Substitutions in a nanobody against a DUF1566 domain-containing protein

The target is a DUF1566 domain-containing protein from Betaproteobacteria.

Target sequence: MTARESIISQLAEGEVYIGSITNADGAGHHVILLPGDVEKTWTEAMKWAKEAGGDLPNRVEQALLYANHSDRFKKDWYWSNQKDEDGFAWYQYFLNGSQSGISQYYRLRAVAVRRLPIQ

Starting nanobody (VHH), numbered sequentially: EVQLVESGGGLVQPGGSLRLSCAASGFTISKNIMSWVRQAPGKGLEWIGRILPEGSTDYNPSLQSLVTISRDNSKNTLYLQMNSLRAEDTATYYCARAEGPDHSHDYWGQGTTVTVSS

Predicted complex (target, then binder):
């Protein structure tokens, strides 16, 4: 049984296996999309994602979600878990995959992911 | 303090073009959703369009062929280019900062008046 097959067999209802990311240092993780698509401020979205058992996607994970799974999302703005050097929160526009920082008080969409290490 | 100051309004002949400016201070326009809205005399507010931090624009479908929103982030200034102006485009034009992705706005300029008349 492959690692992928094992992960898929253990997914909770509504979870989706997205794929994996391997960094230049060889470390990496599997990305699993959790159920839910909400509208919240950045701080509220971070808390919501943690309570859902995950995290907001980082910017690399958002690029993967857009590139390979965009039909699962509204063509709308989605929070990442990252801030820029001036404290603005990063989001991705799922119409075209563009990323930028915006004031954290805006209400944007959010989804949650969880990460499993690649062994 | 947040300030939005529109300029560039005035009298223009039908068929003419005009570029309005909105100088922003107290916040960074490239990190906010910015809109143009107009109000013709005796009428309600009409949303024109917006620009988002990543640079995408959305327009009122009835106006999209006539207007272009742009900005110069180094000058913290928003622009509205209007072409092929008609008498019905006579209005006070406002720039505004959006509270969210909807059409709600928390700060407005005082407006600049455009009169289209021969």
């Amino acid at each position: 049984m492959t690692a992928r097959e094992s992960i898929i067999s253990q997914l909770a209802e509504g979870e989706v296996y997205i794929g994996s990311i391997t960094n230049a240092d060889g470390a990496g993780h599997h990305v699993i999309l959790l159920p839910g698509d909400v509208e919240k401020t950045w701080t509220e979205a971070m808390k919501w994602a943690k309570e859902a058992g995950g995290d907001l996607p980082n910017r690399v994970e958002q690029a993967l979600l857009y590139a390979n799974h965009s039909d699962r999302f509204k063509k709308d703005w989605y929070w990442s878990n990252q801030k820029d050097e001036d404290g603005f929160a990063w989001y991705q526009y799922f119409l075209n995959g563009s990323q930028s920082g915006i004031s954290q008080y805006y209400r944007l969409r959010a989804v949650a992911v969880r990460r499993l290490p690649i062994q | 303090e947040v300030q939005l100051v529109e300029s560039g309004g005035g009298l223009v002949q039908p068929g003419g073009s005009l570029r309005l400016s909105c100088a922003a201070s107290g916040f960074t326009i490239s990190k906010n959703i910015m809109s143009w809205v107009r109000q013709a005399p005796g009428k309600g507010l009409e949303w024109i369009g917006r620009i988002l931090p990543e640079g995408s624009t959305d327009y009122n479908p009835s106006l999209q062929s006539l207007v272009t929103i742009s900005r110069d982030n180094s000058k913290n200034t928003l622009y509205l280019q209007m072409n092929s102006l008609r008498a019905e485009d006579t209005a006070t034009y406002y720039c505004a900062r959006a509270e969210g992705p909807d059409h709600s706005h928390d700060y407005w300029g005082q407006g600049t008046t455009v009169t289209v008349s021969s």

All structures and effects on binding here are a computational model's predictions, presumably reasonable but not measured.

Carrying P53F, the binder is predicted to attach far less firmly. In the parent sequence, the best design at any given point, CDR2 residue Pro53 rests against the target's Tyr91 and Ile102. The variant cannot be placed reliably on the target. Phenylalanine may be too bulky here, or the loop may need proline's rigidity.

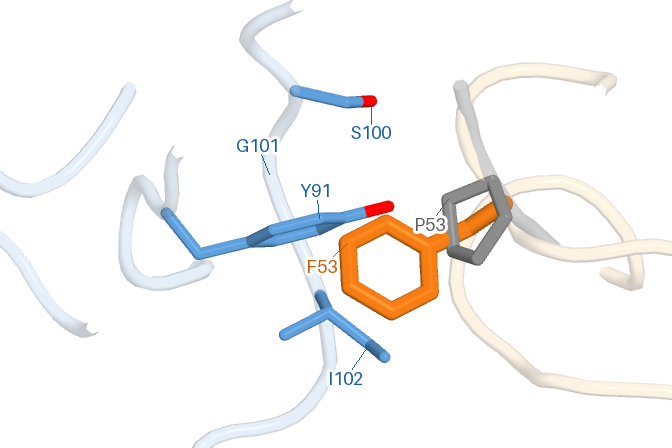
P53F laid onto the earlier pose, with the old side chain gray, the new one orange and target residues, including Tyr91 and Ile102, blue. Only one of the repeated predictions is pictured each time, with dashes for its possible hydrogen bonds; some don't hold up in repeat predictions, and the text doesn't count them.

Following D58N, the binder is expected to bind about as tightly as the parent sequence. Asp58 in CDR2 only grazes target Trp77, and asparagine makes no lasting contact, so the negative charge seems to matter little. The substitution is not kept.

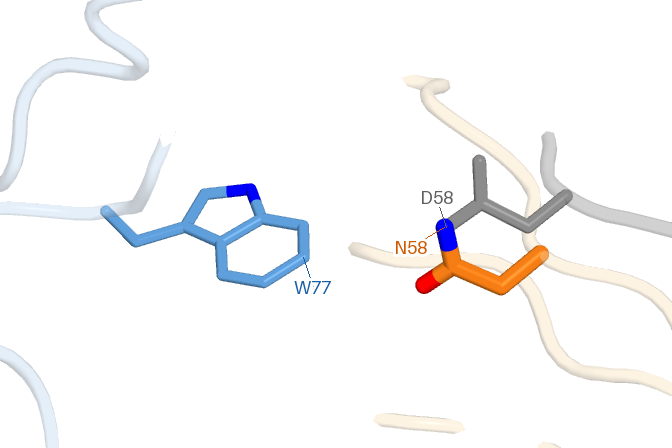
D58N beside target Trp77.

E54F is a large predicted loss for binding. Glu54 in CDR2 hydrogen-bonds to the target's Trp77 and Tyr91 and lies against its Tyr91, Tyr93 and Ser98. A phenyl ring cannot supply those side-chain hydrogen bonds, which may be why no dependable complex emerges despite the aromatic surroundings.

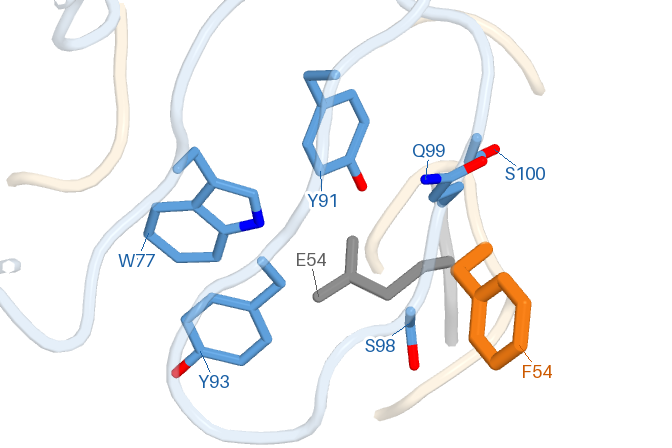
E54F with target Trp77, Tyr91, Tyr93 and Ser98.

Under K31V/P101W, modelled binding is far worse. Lys31 in CDR1 forms a salt bridge with target Asp84 and leans on target Phe88, while Pro101 in CDR3 touches target Trp77. The variant's position is uncertain. Losing the salt bridge is a plausible cost, but this trial cannot separate the two substitutions.

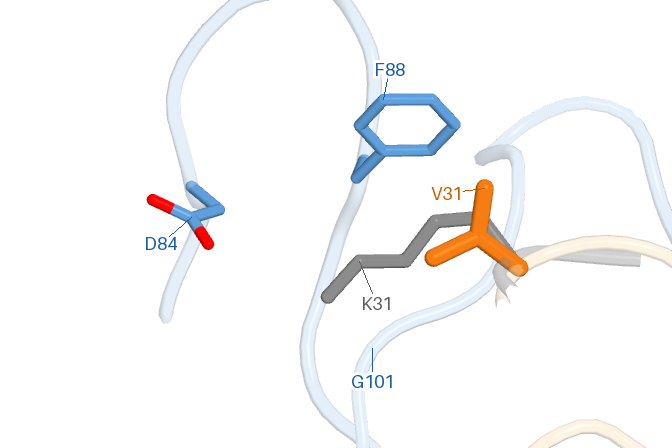
K31V with target Asp84 and Phe88.

The P53R substitution greatly reduces predicted affinity. A long, charged side chain replaces the compact ring that meets target Tyr91 and Ile102, and no convincing binding mode results. As with phenylalanine, the likely problem is a loss of close fit or of loop shape.

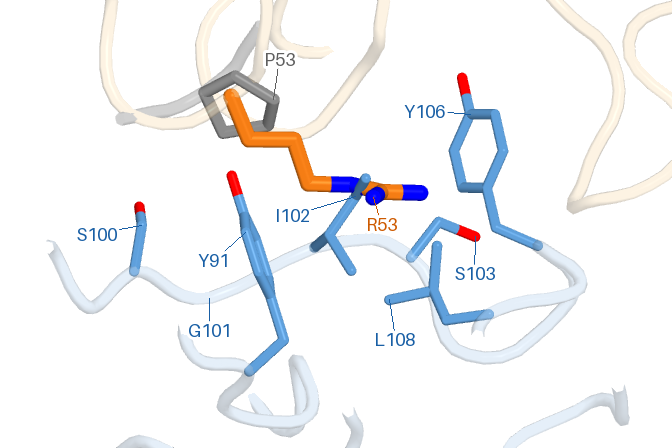
P53R laid onto the earlier pose, near target Tyr91, Ile102 and Tyr106.

As a variant of the parent sequence, S56W/A98R is predicted to be a weaker binder. Ser56 in CDR2 sits against target Tyr93, and the backbone of Ala98 in CDR3 hydrogen-bonds to target Tyr106. Both replacements are much larger and either might crowd the interface, but the modelled complex is too uncertain to tell.

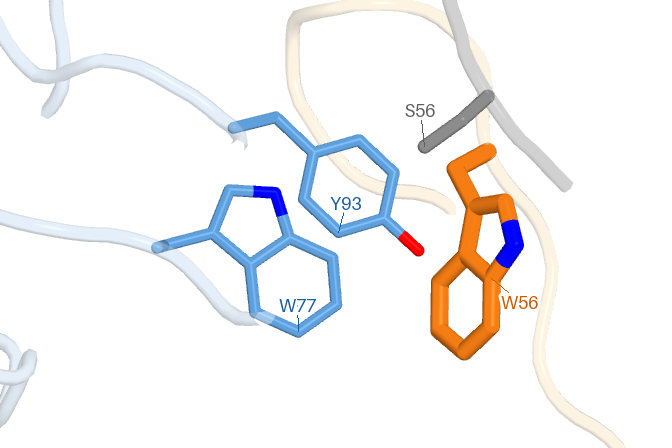
S56W with target Trp77 and Tyr93.

Carrying I33L, the binder is expected to attach less firmly. Ile33 in CDR1 nestles against the target's Ile102 and Tyr106, with a backbone hydrogen bond to the latter. The variant has no well-defined placement. Leucine is the same size and also hydrophobic, so the position of the side chain's branch probably matters.

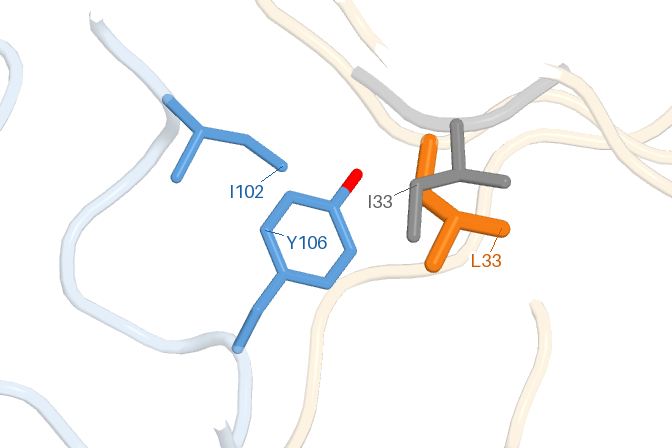
I33L with target Ile102 and Tyr106.

Following A98D, the binder is predicted to bind about as tightly as before. Aspartate keeps the hydrogen bond to target Tyr106. That bond comes from the binder's backbone, which may explain why a new charge on the side chain is tolerated. The parent sequence retains Ala98.

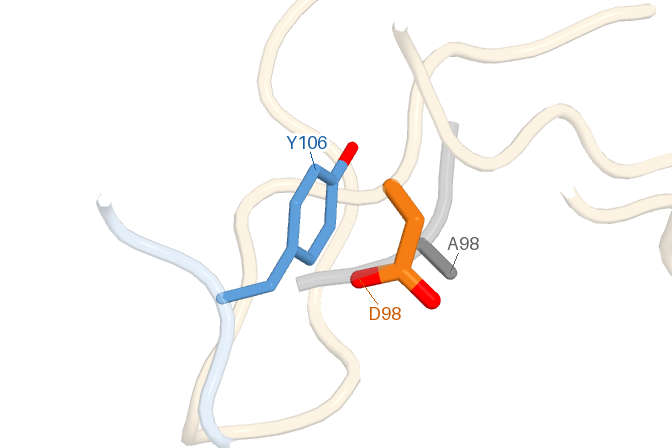
A98D beside target Tyr106.

L52W is a computed gain for binding. Leu52 in CDR2 reaches only target Trp77, whereas tryptophan also meets the target's Tyr91, Ile102 and Leu108. Its broad indole ring appears to cover a hydrophobic patch on the target's strands that leucine cannot span. Trp52 is carried forward.

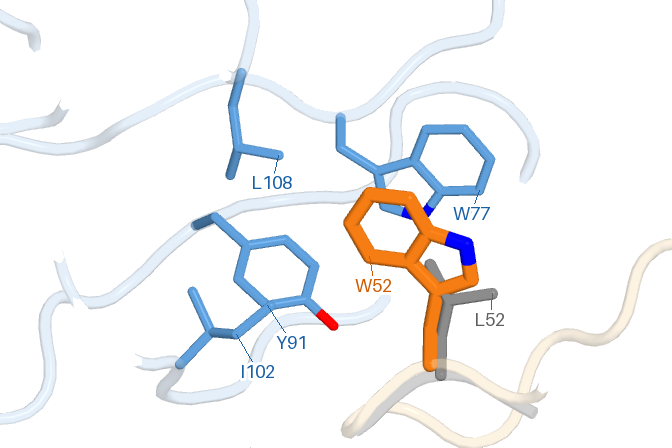
L52W with target Trp77, Tyr91, Ile102 and Leu108.

Under D58Y, predicted binding is better. Where aspartate only brushes target Trp77, tyrosine lies against it and hydrogen-bonds to target Tyr93. The binder's Asn32 also picks up packing against target Tyr106. A ring tipped with a hydroxyl seems to offer reach and surface that aspartate and asparagine lack. Tyr58 joins Trp52 in the parent sequence.

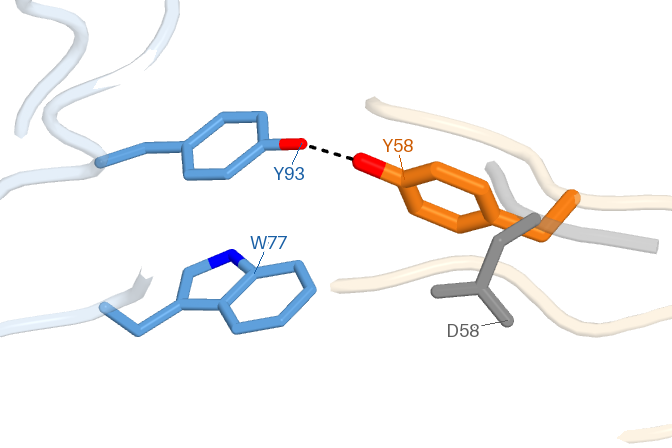
D58Y with target Trp77 and Tyr93.

The W52L substitution sharply reduces modelled affinity. Restoring leucine removes the ring that spans the target's Trp77, Tyr91, Ile102 and Leu108, and the binder can no longer be placed with confidence. Tyr58 apparently cannot make up for the missing tryptophan.

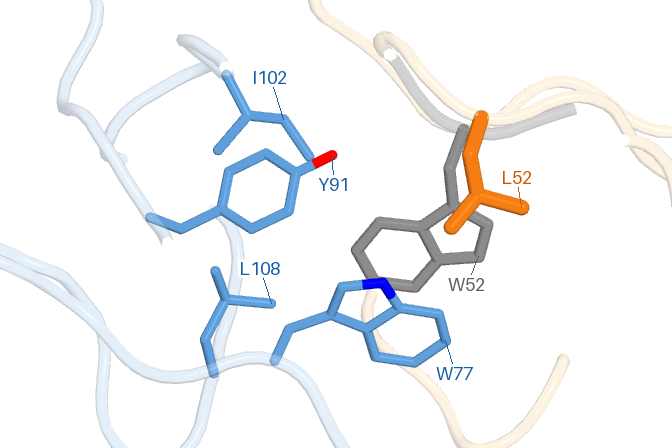
W52L with target Trp77, Tyr91, Ile102 and Leu108.

As a variant of the parent sequence, Y58R is expected to be a weaker binder. Arginine still lies along target Trp77, but the hydrogen bond to target Tyr93 disappears, and the binder's Trp52 loses touch with target Tyr91. This suggests that reaching Trp77 is only part of what tyrosine contributes.

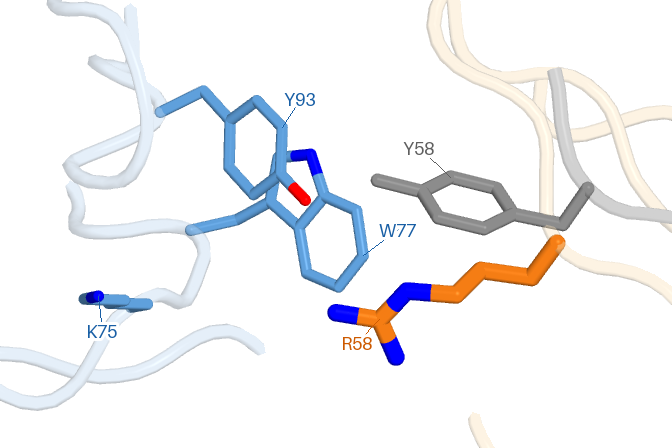
Y58R with target Lys75, Trp77 and Tyr93.

Carrying W52V, the binder is predicted to attach far less firmly. Valine is even shorter than leucine and presumably leaves bare much of the target patch that Trp52 covers. No reliable complex is found. Hydrophobic character alone does not seem sufficient at this position.

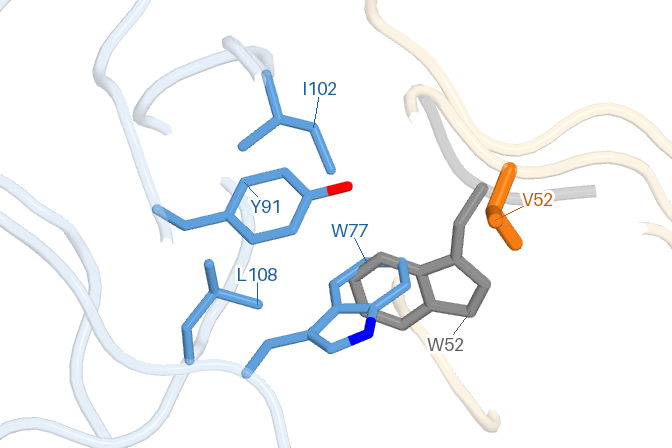
W52V with target Trp77, Tyr91, Ile102 and Leu108.

Following P53L, the binder is expected to bind far less tightly. Leucine is chemically suited to Pro53's partners, target Tyr91 and Ile102, yet the variant has no settled position on the target. This again points to proline's compact shape or its restraint on the backbone.

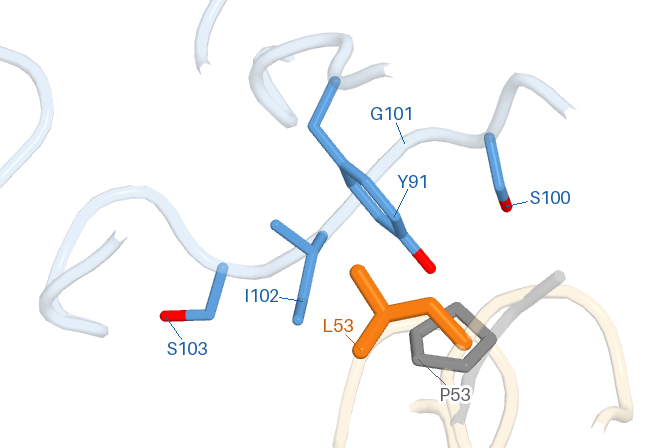
P53L laid onto the earlier pose, near target Tyr91 and Ser100 to Ser103.

W52F/A98Q is a predicted loss for binding. Phe52 keeps contact with target Trp77 but misses the target's Tyr91, Ile102 and Leu108, while Gln98 preserves the backbone hydrogen bond to target Tyr106. The smaller ring is the likelier cause, although neither substitution is tested alone.

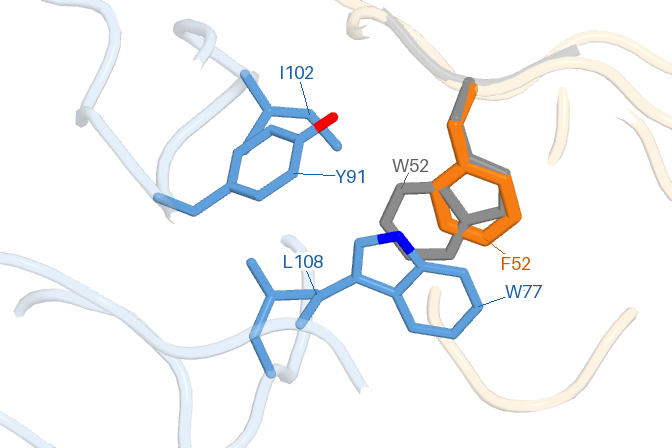
W52F with target Trp77, Tyr91, Ile102 and Leu108.

Under N32Y/H103F, computed binding is far better. In CDR1, Asn32 touches and hydrogen-bonds to target Tyr106, whereas Tyr32 rests on the target's Phe88 and Ser103. In CDR3, His103 hydrogen-bonds to the backbone of target Arg107, whereas Phe103 lies against target Tyr106. The binder's Glu99 also gains a hydrogen bond to target Ser103 and contact with target Tyr105. The new aromatic packing plausibly outweighs the lost hydrogen bonds, but neither substitution can be credited separately. Both are carried forward.

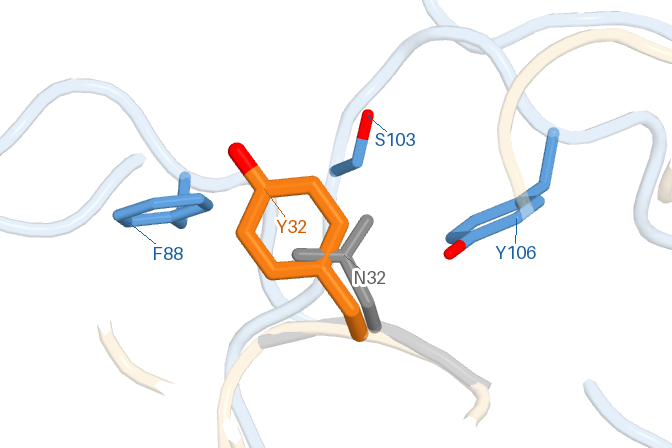
N32Y with target Phe88, Ser103 and Tyr106.

The K31W substitution greatly reduces predicted affinity. Tryptophan keeps the contact with target Phe88 and the backbone hydrogen bond to target Ser103, and adds contact with target Glu85. The salt bridge to target Asp84 is gone, however, suggesting that positive charge is worth more than extra surface beside these acidic residues.

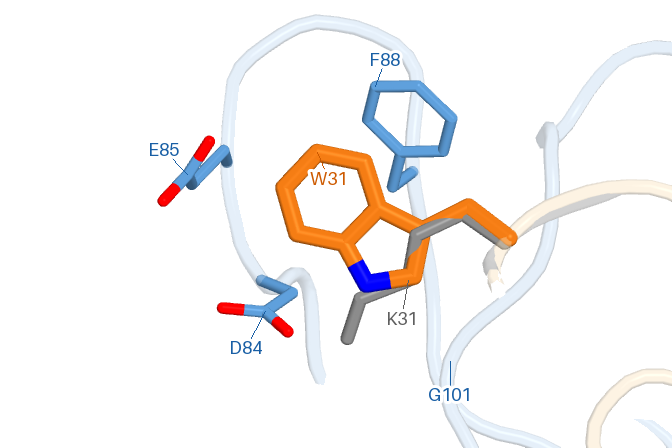
K31W with target Asp84, Glu85 and Phe88.

As a variant of the parent sequence, P53V is modelled as a much weaker binder. Valine touches target Ile102 but no longer target Tyr91. The binder's Glu54 also loses its packing against Tyr91 and meets target Trp77, while the binder's Lys31 and Tyr32 lose their contacts with target Ser103. Since even a small replacement disturbs both CDR1 and CDR2 contacts, proline probably helps set how the binder is seated.

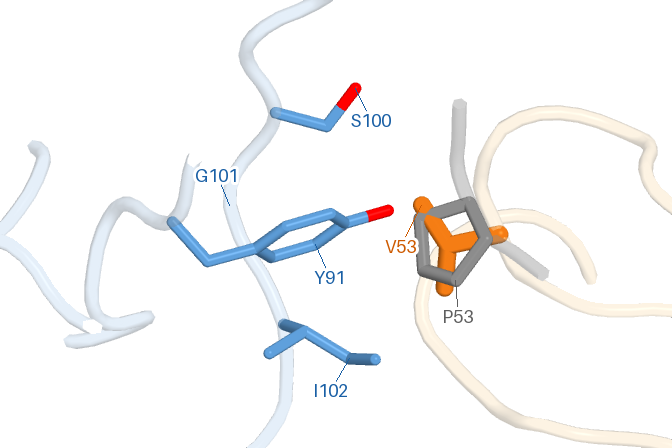
P53V with target Tyr91, Ser100, Gly101 and Ile102.

Carrying G100Q, the binder is predicted to attach with about equal firmness. Gly100 in CDR3 only skims the target loop from Tyr105 to Arg107. Glutamine hydrogen-bonds to that loop's backbone at Tyr105 and Arg107 and lies against its Tyr106 and Arg107, and the binder's Tyr32 and Pro101 gain contact with Tyr106. In exchange, the binder's Glu99 lets go of target Ser103 and Tyr105, and Pro101 stops packing against target Arg107. Gains and losses appear to cancel, and Gly100 stays.

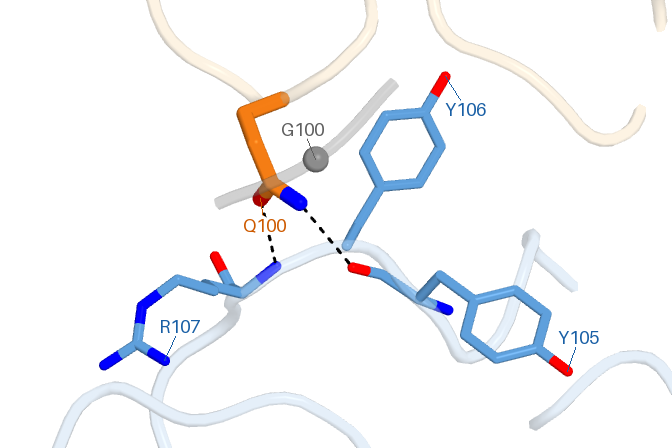
G100Q with target Tyr105, Tyr106 and Arg107, the old binder laid onto the new pose.

The best design overall carries N32Y/L52W/D58Y/H103F. It is predicted to bind far better than the starting nanobody, with a confidently modelled interface.

Final sequence: EVQLVESGGGLVQPGGSLRLSCAASGFTISKYIMSWVRQAPGKGLEWIGRIWPEGSTYYNPSLQSLVTISRDNSKNTLYLQMNSLRAEDTATYYCARAEGPDFSHDYWGQGTTVTVSS

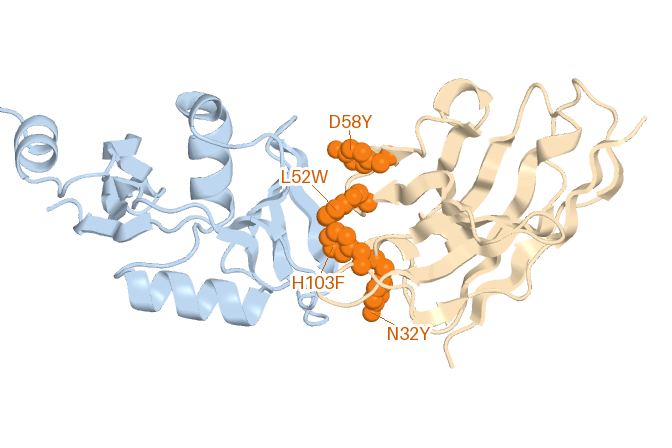
The whole final complex, with the target pale blue, the binder pale orange and the side chains that differ from the start as orange spheres.

Against this target, the predictions favor covering exposed aromatic and hydrophobic residues while keeping key polar contacts. In the binder's CDR2, that means tryptophan at 52 to span the target's Trp77, Tyr91, Ile102 and Leu108, proline at 53, a hydrogen-bonding glutamate at 54, and tyrosine at 58 to reach target Trp77 and Tyr93. In CDR1, they favor lysine at 31 opposite target Asp84 and isoleucine at 33 against target Ile102 and Tyr106. The binder's Tyr32 and Phe103, tested only as a pair, add rings against target Phe88 and Tyr106.

The predictions argue against shrinking binder residue 52, replacing Pro53, exchanging Ile33 for leucine or Tyr58 for arginine, trading the charged side chains at 31 and 54 for hydrophobic ones, and putting bulky residues at 56 and 98 together. Aspartate at 98 and glutamine at 100 are tolerated, but neither brings a predicted advantage.